Mutating a nanobody against a UPF0102 protein

The target was the UPF0102 protein NSCAC_1430 from Candidatus Nitrosacidococcus tergens: MNKNMNKGIQAEQLACDYLLAYGLSLIQRNYRCPYGEIDLIMEDRDSLIFIEVRYRTHNSFGSALESITTIKQHKIITTAQHYLHKMERIDKPCRFDAIGITPKQGGNSRIIWLVNAFQLN

The starting binder was a nanobody: EVQLVESGGGLVQAGGFLRLSCELRGSTISNYSMAWFRQAPGKEREFVAGMLYIPYYAEFVKGRFTISRDNAKSTVYLQMSSLKPEDTAIYFCARSDQFGGWRRESSYDYWGRGTQVTVSS

A model of the two together, with the target as the first chain:
Amino acid sequence: MNKNMNKGIQAEQLACDYLLAYGLSLIQRNYRCPYGEIDLIMEDRDSLIFIEVRYRTHNSFGSALESITTIKQHKIITTAQHYLHKMERIDKPCRFDAIGITPKQGGNSRIIWLVNAFQLN
Amino acid sequence: EVQLVESGGGLVQAGGFLRLSCELRGSTISNYSMAWFRQAPGKEREFVAGMLYIPYYAEFVKGRFTISRDNAKSTVYLQMSSLKPEDTAIYFCARSDQFGGWRRESSYDYWGRGTQVTVSS
Repeated sequence: MNKNMNKGIQAEQLACDYLLAYGLSLIQRNYRCPYGEIDLIMEDRDSLIFIEVRYRTHNSFGSALESITTIKQHKIITTAQHYLHKMERIDKPCRFDAIGITPKQGGNSRIIWLVNAFQLN
Repeated sequence: EVQLVESGGGLVQAGGFLRLSCELRGSTISNYSMAWFRQAPGKEREFVAGMLYIPYYAEFVKGRFTISRDNAKSTVYLQMSSLKPEDTAIYFCARSDQFGGWRRESSYDYWGRGTQVTVSS
């Protein structure tokens, strides 16, 4: 239980650091509302980016980049709309990305960034 | 072929009520952001109200207008109350295929022909 939460926290930090290195700016982590949660909210020059971080300790139903379920997508989208309304940023262009993290031998992790991991349709 | 058909416009006295309807034909409104824009003579088209899962409104109409949707009927509504002469305009329904940027006219992919609303003093 604690071991999995610590790896999830480490995975989110690793994803955040990775995206910062690519020039994105962090706005918020772990945004939560009654509809769900978003792991990372970041910004490039033009867009808000809502990021789902996927961590996998071993092969379970495919890669860390396995498609996010329709139910999960709906929760993320609704939570993102809640964020945009609450922060008065409805006029900002947005997208949904995913970061997949898998452990590698030697202590490092493989990181894969999927831009536009899902869309409304 | 995707087609948006507005109805419910007309002539009404100040302080009055109107309900606008917009039916989408040839596709669905489920999981798409739907919006109402308006254009008064000599002015640019401006955002009025929109909804994906949560409604949002332009500052000038908040409290007087209510957007709602019936996904089963592929129809979106604008309930207008406490109407003022300044609300006189052609009202357009629109659908966006993207997430975010919803106050911007350029974010909308499909447009209706509009319905005239005229508010007399």

The site combined a helical stretch of the target, from His74 to His85, with the segment from Ile90 to Phe96 and the terminal Leu120 and Asn121. The binder's CDR2 lay mainly against the helix, its CDR3 reached both the helix and the following segment, and its CDR1 met the target's terminus. Nanobody residues are numbered sequentially along the chain, without an antibody numbering scheme.

All structures and effects on binding were computed, and none was tested experimentally. Each variant carried one mutation and was compared with the incumbent, the best design up to that point.

1. With threonine in place of Ile54, in the binder's CDR2, the predicted hold on the target was looser than the incumbent's. Isoleucine had packed against the target's Tyr35, Gln81 and His82, with a backbone hydrogen bond to Gln81. The variant could not be placed reliably, but a smaller, more polar side chain probably covered this patch less well.

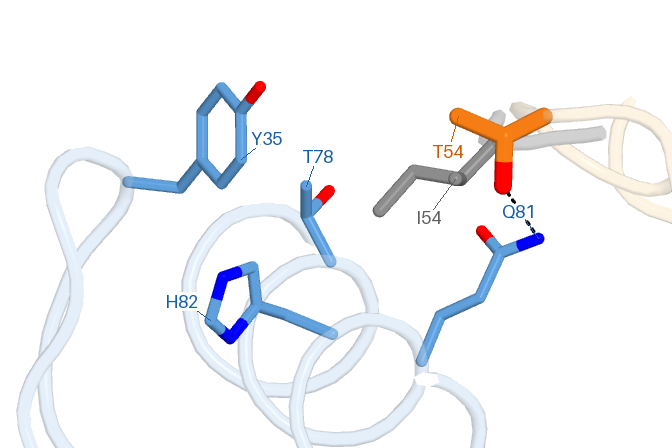
Threonine in place of binder Ile54 near target Tyr35, Thr78, Gln81 and His82, with the old side chain gray, the new one orange and target residues blue. Only one of the repeated predictions is pictured each time, with dashes for its possible hydrogen bonds; the description keeps to bonds found in a majority of the models.

2. With glutamine in place of Tyr53, also in CDR2, predicted binding was about the same as the incumbent's. Tyrosine had rested on the target's His74, Ile77 and Thr78. Glutamine hydrogen-bonded to His74 and Thr78, still packed on Thr78 and kept the backbone bond to Gln81, while the binder's Leu52 gained contact with Gln81. These gains may have offset the lost ring packing.

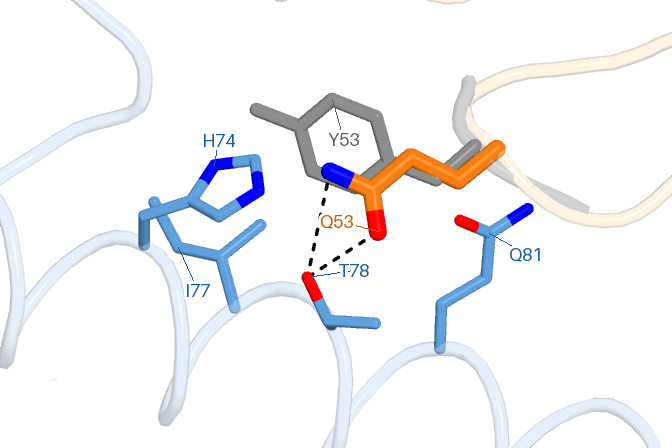
Glutamine in place of binder Tyr53, with target His74, Ile77, Thr78 and Gln81.

3. With histidine in place of Asn31, in CDR1, the binder was predicted to match the incumbent. Both side chains only grazed the target's Leu120 and Asn121, so the ring apparently found nothing new to engage.

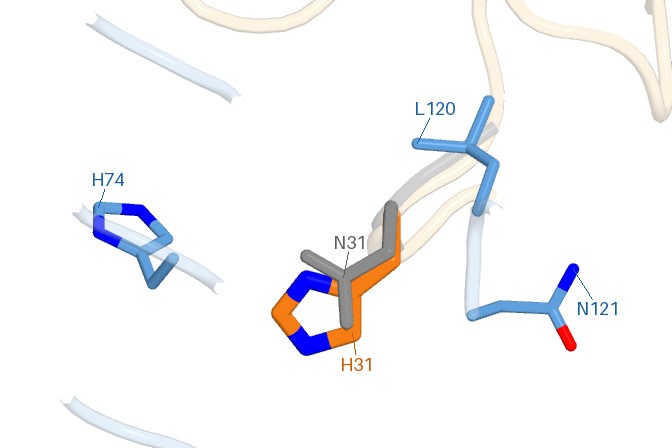
Histidine in place of binder Asn31, with target His74, Leu120 and Asn121.

4. With valine in place of Pro55, in CDR2, the modelled hold was far looser than the incumbent's. Proline had scarcely reached the target's His85, and the variant gave no trustworthy complex. Since proline restricts the backbone, its likely role was to shape the loop for its neighbors.

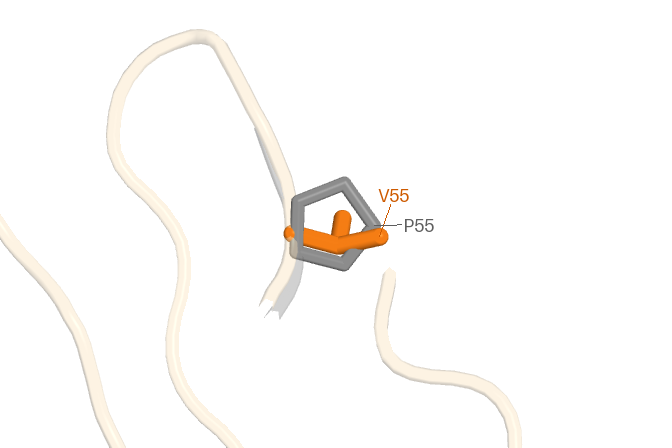
Valine in place of binder Pro55, with no target residue near enough to be drawn.

5. With phenylalanine in place of the binder's Tyr53, predicted binding was about level with the incumbent's. The ring kept the packing on the target's His74, Ile77 and Thr78, and the backbone bond to Gln81 survived. The hydroxyl therefore seemed dispensable.

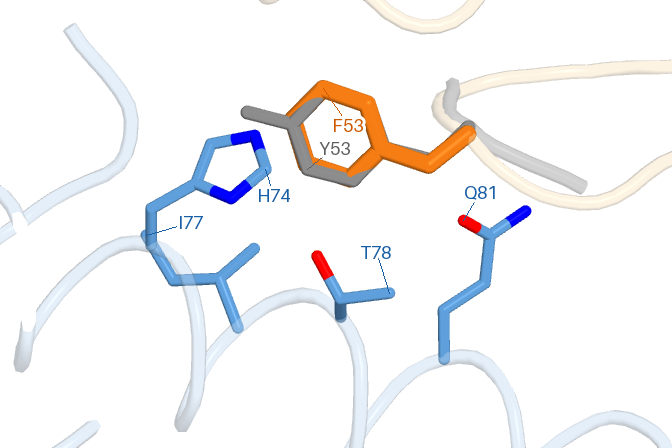
Phenylalanine in place of binder Tyr53, with target His74, Ile77, Thr78 and Gln81.

6. With tyrosine in place of Arg104, in CDR3, the binder was expected to match the incumbent. Arginine had hydrogen-bonded to the backbone of the target's Asp91, whereas tyrosine packed against that residue. The exchange appeared even, suggesting that a positive charge was not needed here.

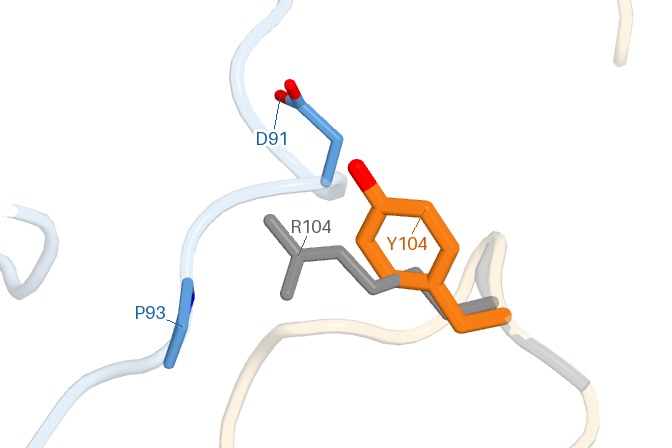
Tyrosine in place of binder Arg104, with target Asp91 and Pro93.

7. With lysine in place of the binder's Tyr53, the predicted hold was looser than the incumbent's. No dependable model showed what replaced the packing on the target's His74, Ile77 and Thr78. Glutamine had managed without a ring, so this patch may instead have been unsuited to a basic side chain.

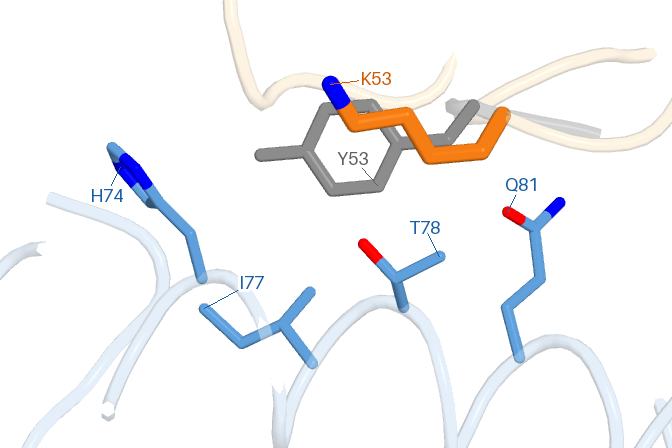
Lysine in place of binder Tyr53, with target His74, Ile77, Thr78 and Gln81.

8. With tyrosine in place of Phe99, in CDR3, computed binding was about the same as the incumbent's. Phenylalanine had sat in a largely hydrophobic pocket formed by the target's Ile77, Ala80, Gln81, Leu84, Cys94, Phe96 and Leu120. Tyrosine lost Ala80, Gln81 and Leu84 but kept the rest, including a backbone hydrogen bond to Cys94, and the binder's Leu52 traded Leu120 for Gln81. Retaining an aromatic ring was apparently enough.

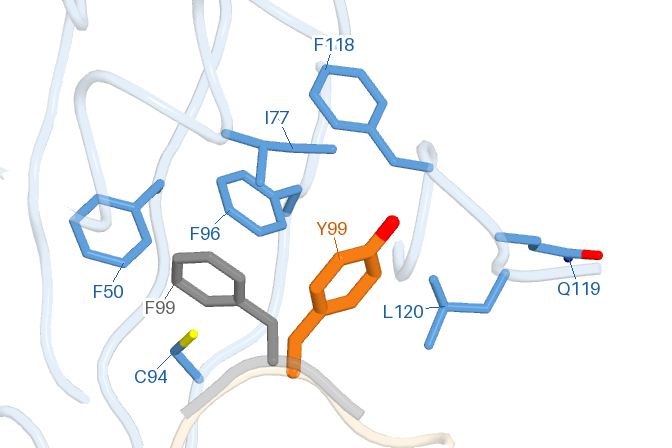
Tyrosine in place of binder Phe99, with target residues including Phe50, Ile77, Cys94, Phe96 and Leu120.

9. With alanine in place of Gly101, in CDR3, the binder was predicted to outperform the incumbent, and the mutation was kept. Both residues made backbone hydrogen bonds to the backbone of the target's Ile90 and Lys92, while the binder's Tyr32 lost its hydrogen bond to Asn121. The contacts did not explain the gain, though a methyl group may have steadied the loop.

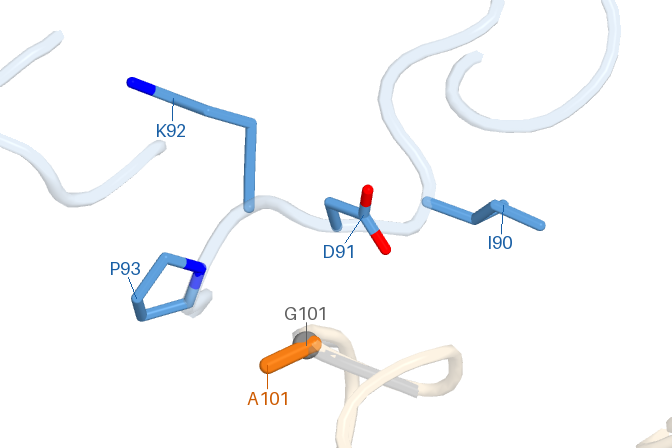
Alanine in place of binder Gly101, with target Ile90, Asp91, Lys92 and Pro93.

10. With arginine in place of the binder's Tyr53, the predicted hold was far looser than that of the new incumbent. There, tyrosine had packed on the target's His74 and Thr78 and hydrogen-bonded to His74. The variant's position on the target was uncertain, but the result echoed lysine in suggesting a poor fit for basic groups.

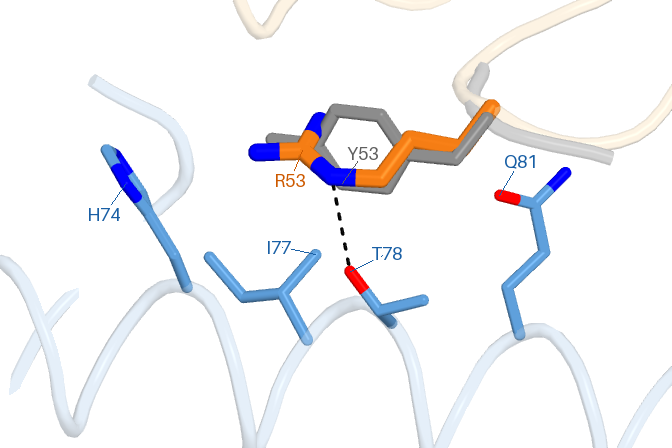
Arginine in place of binder Tyr53, with target His74, Ile77, Thr78 and Gln81.

11. With glycine in place of the binder's Asn31, predicted binding was stronger than the incumbent's, and the mutation joined Ala101. Asparagine had brushed the target's His74, Leu120 and Asn121, and glycine brushed only Leu120 and Asn121. Elsewhere, the binder's Phe99 gained contact with the target's Phe50. Any benefit was probably indirect, perhaps through the backbone freedom that glycine offers and asparagine and histidine offer less.

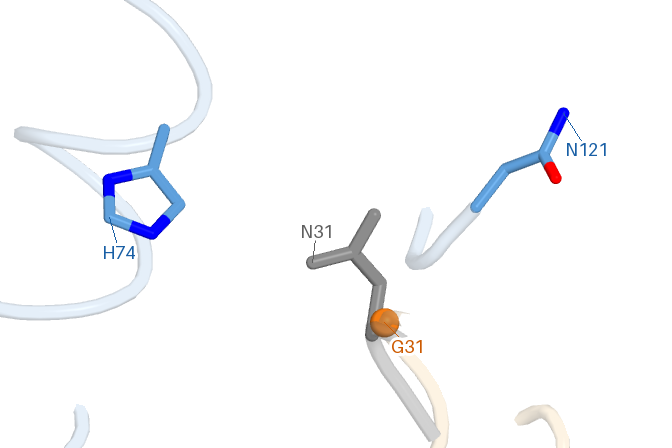
Glycine in place of binder Asn31, with target His74 and Asn121.

12. With isoleucine in place of Ser33, in CDR1, the binder was predicted to underperform the incumbent. Serine had hardly met the target's Leu120, whereas isoleucine packed against it. The binder's Ile54 also gained the target's Thr78 and lost His85. The added hydrophobic contact did not pay off, for reasons the contacts left unclear.

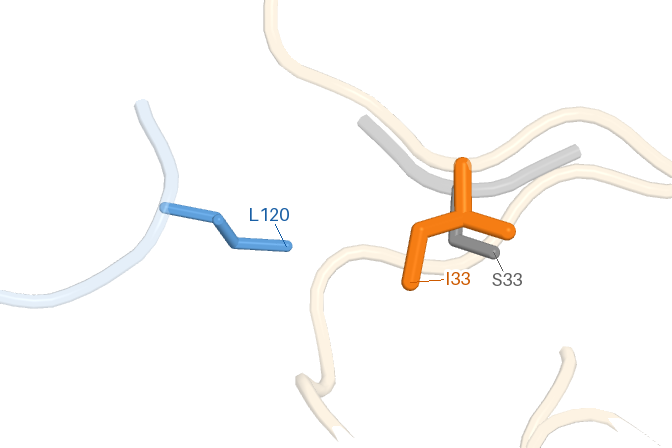
Isoleucine in place of binder Ser33, with target Leu120.

13. With leucine in place of the binder's Phe99, the computed hold was far looser than the incumbent's. Leucine packed on the target's Leu84, Cys94 and Phe96 and made a backbone bond to Cys94, but lost Phe50, Ile77, Ala80, Gln81 and Leu120. The binder's Leu52 and Ile54 also shed contacts, although Ala101 gained one with the target's Asp91. The pocket seemed to need the breadth of an aromatic ring, beyond hydrophobicity alone.

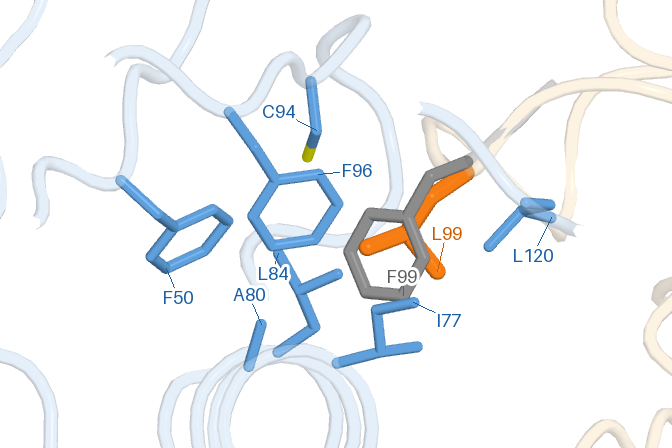
Leucine in place of binder Phe99, with target Phe50, Ile77, Ala80, Leu84, Cys94, Phe96 and Leu120.

14. With leucine in place of the binder's Ala101, predicted binding was weaker than the incumbent's. Leucine packed on the target's Asp91, Lys92 and Pro93 and kept the backbone bond to Ile90, but lost the one to Lys92. The binder's Arg103 and Ile54 lost packing on the target's Asp91 and His85, respectively. A methyl group had fitted, whereas more bulk apparently disturbed the backbone pairing.

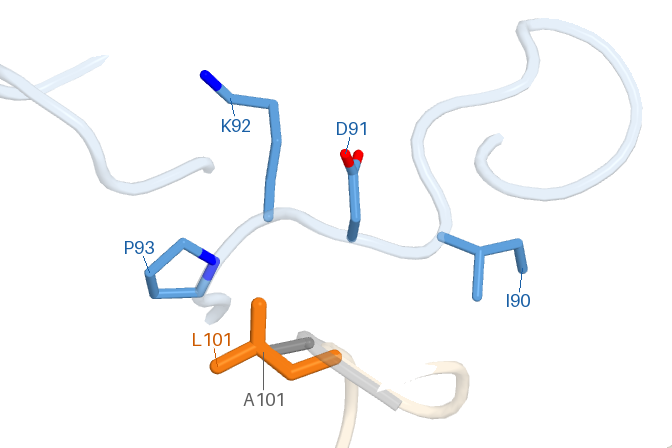
Leucine in place of binder Ala101, with target Ile90, Asp91, Lys92 and Pro93.

15. With arginine in place of the binder's Ser33, the variant was predicted to outperform the incumbent, and it took over that role. Like serine, arginine made only glancing contact with the target's Leu120. The binder's Leu52 moved from the target's Gln81 to Ile77, Ile54 moved from His85 to Thr78, and Trp102 gained packing on Ile90. The benefit may have come from this wider resettling, though the Ile54 shift had also occurred with isoleucine and could not explain it alone.

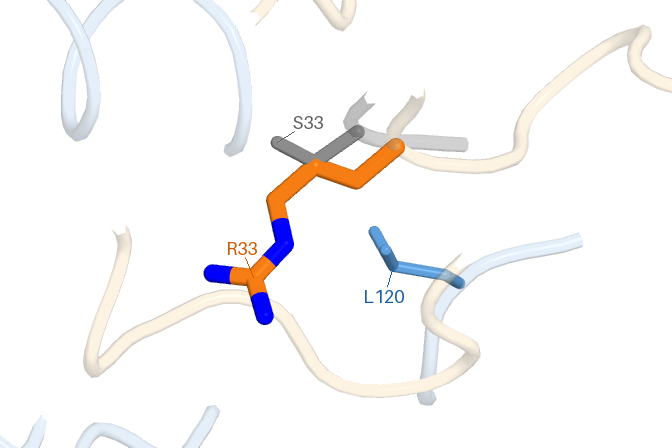
Arginine in place of binder Ser33, with target Leu120.

16. With histidine in place of the binder's Tyr53, the predicted hold was far looser than the incumbent's. Tyrosine had again covered the target's His74, Ile77 and Thr78, and the variant yielded no reliable arrangement. Histidine is only weakly basic and often neutral, so charge alone was an incomplete explanation for this position's preferences.

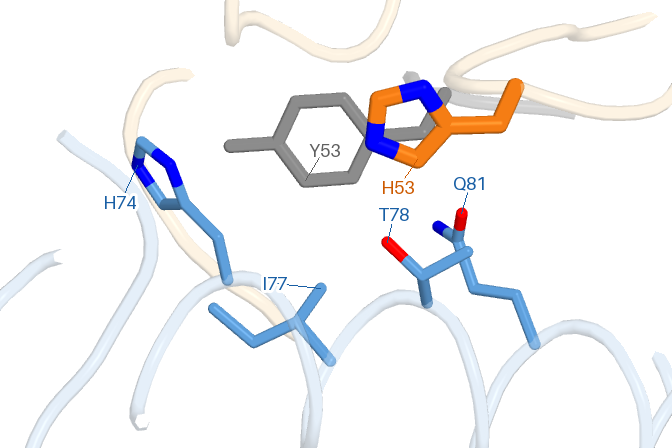
Histidine in place of binder Tyr53, with target His74, Ile77, Thr78 and Gln81.

The best design overall carried glycine in place of Asn31, arginine in place of Ser33 and alanine in place of Gly101. It was predicted to bind far better than the starting nanobody, with moderate confidence in the modelled interface.

Its sequence was: EVQLVESGGGLVQAGGFLRLSCELRGSTISGYRMAWFRQAPGKEREFVAGMLYIPYYAEFVKGRFTISRDNAKSTVYLQMSSLKPEDTAIYFCARSDQFGAWRRESSYDYWGRGTQVTVSS

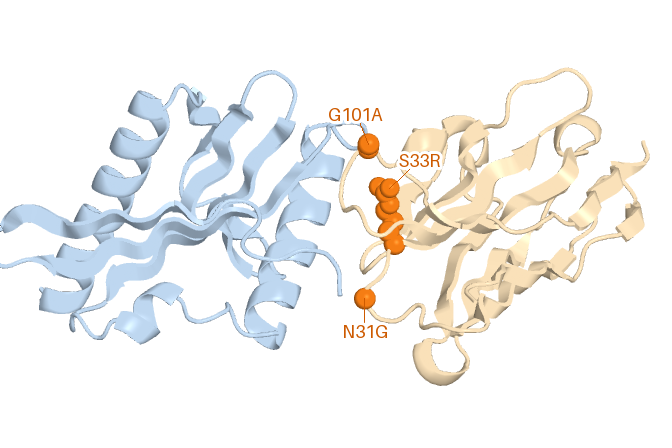
The final complex, with the target pale blue, the binder pale orange and the side chains that differ from the start shown as orange spheres.

For this target, the predictions favored an aromatic ring at binder position 99, filling the pocket around the target's Ile77, Cys94 and Phe96. Along the helix they favored tyrosine, phenylalanine or glutamine at binder position 53, isoleucine at 54 and proline at 55. Against the target's Ile90 and Lys92 they favored alanine at 101, small enough to preserve backbone pairing. The binder's Tyr56, Trp102 and Arg103 also packed on the target's Ile90, and Arg103 formed a salt bridge with Asp91, but these were never varied. Binder position 104 accepted arginine or tyrosine, while glycine at 31 and arginine at 33 helped with little direct contact.

The predictions argued against lysine, arginine or histidine at binder position 53, threonine at 54, valine at 55, isoleucine at 33, and leucine at 99 or 101. Extra packing by the mutated side chain was no guarantee of improvement, and the favored mutations seemed to act by supporting the contacts around them.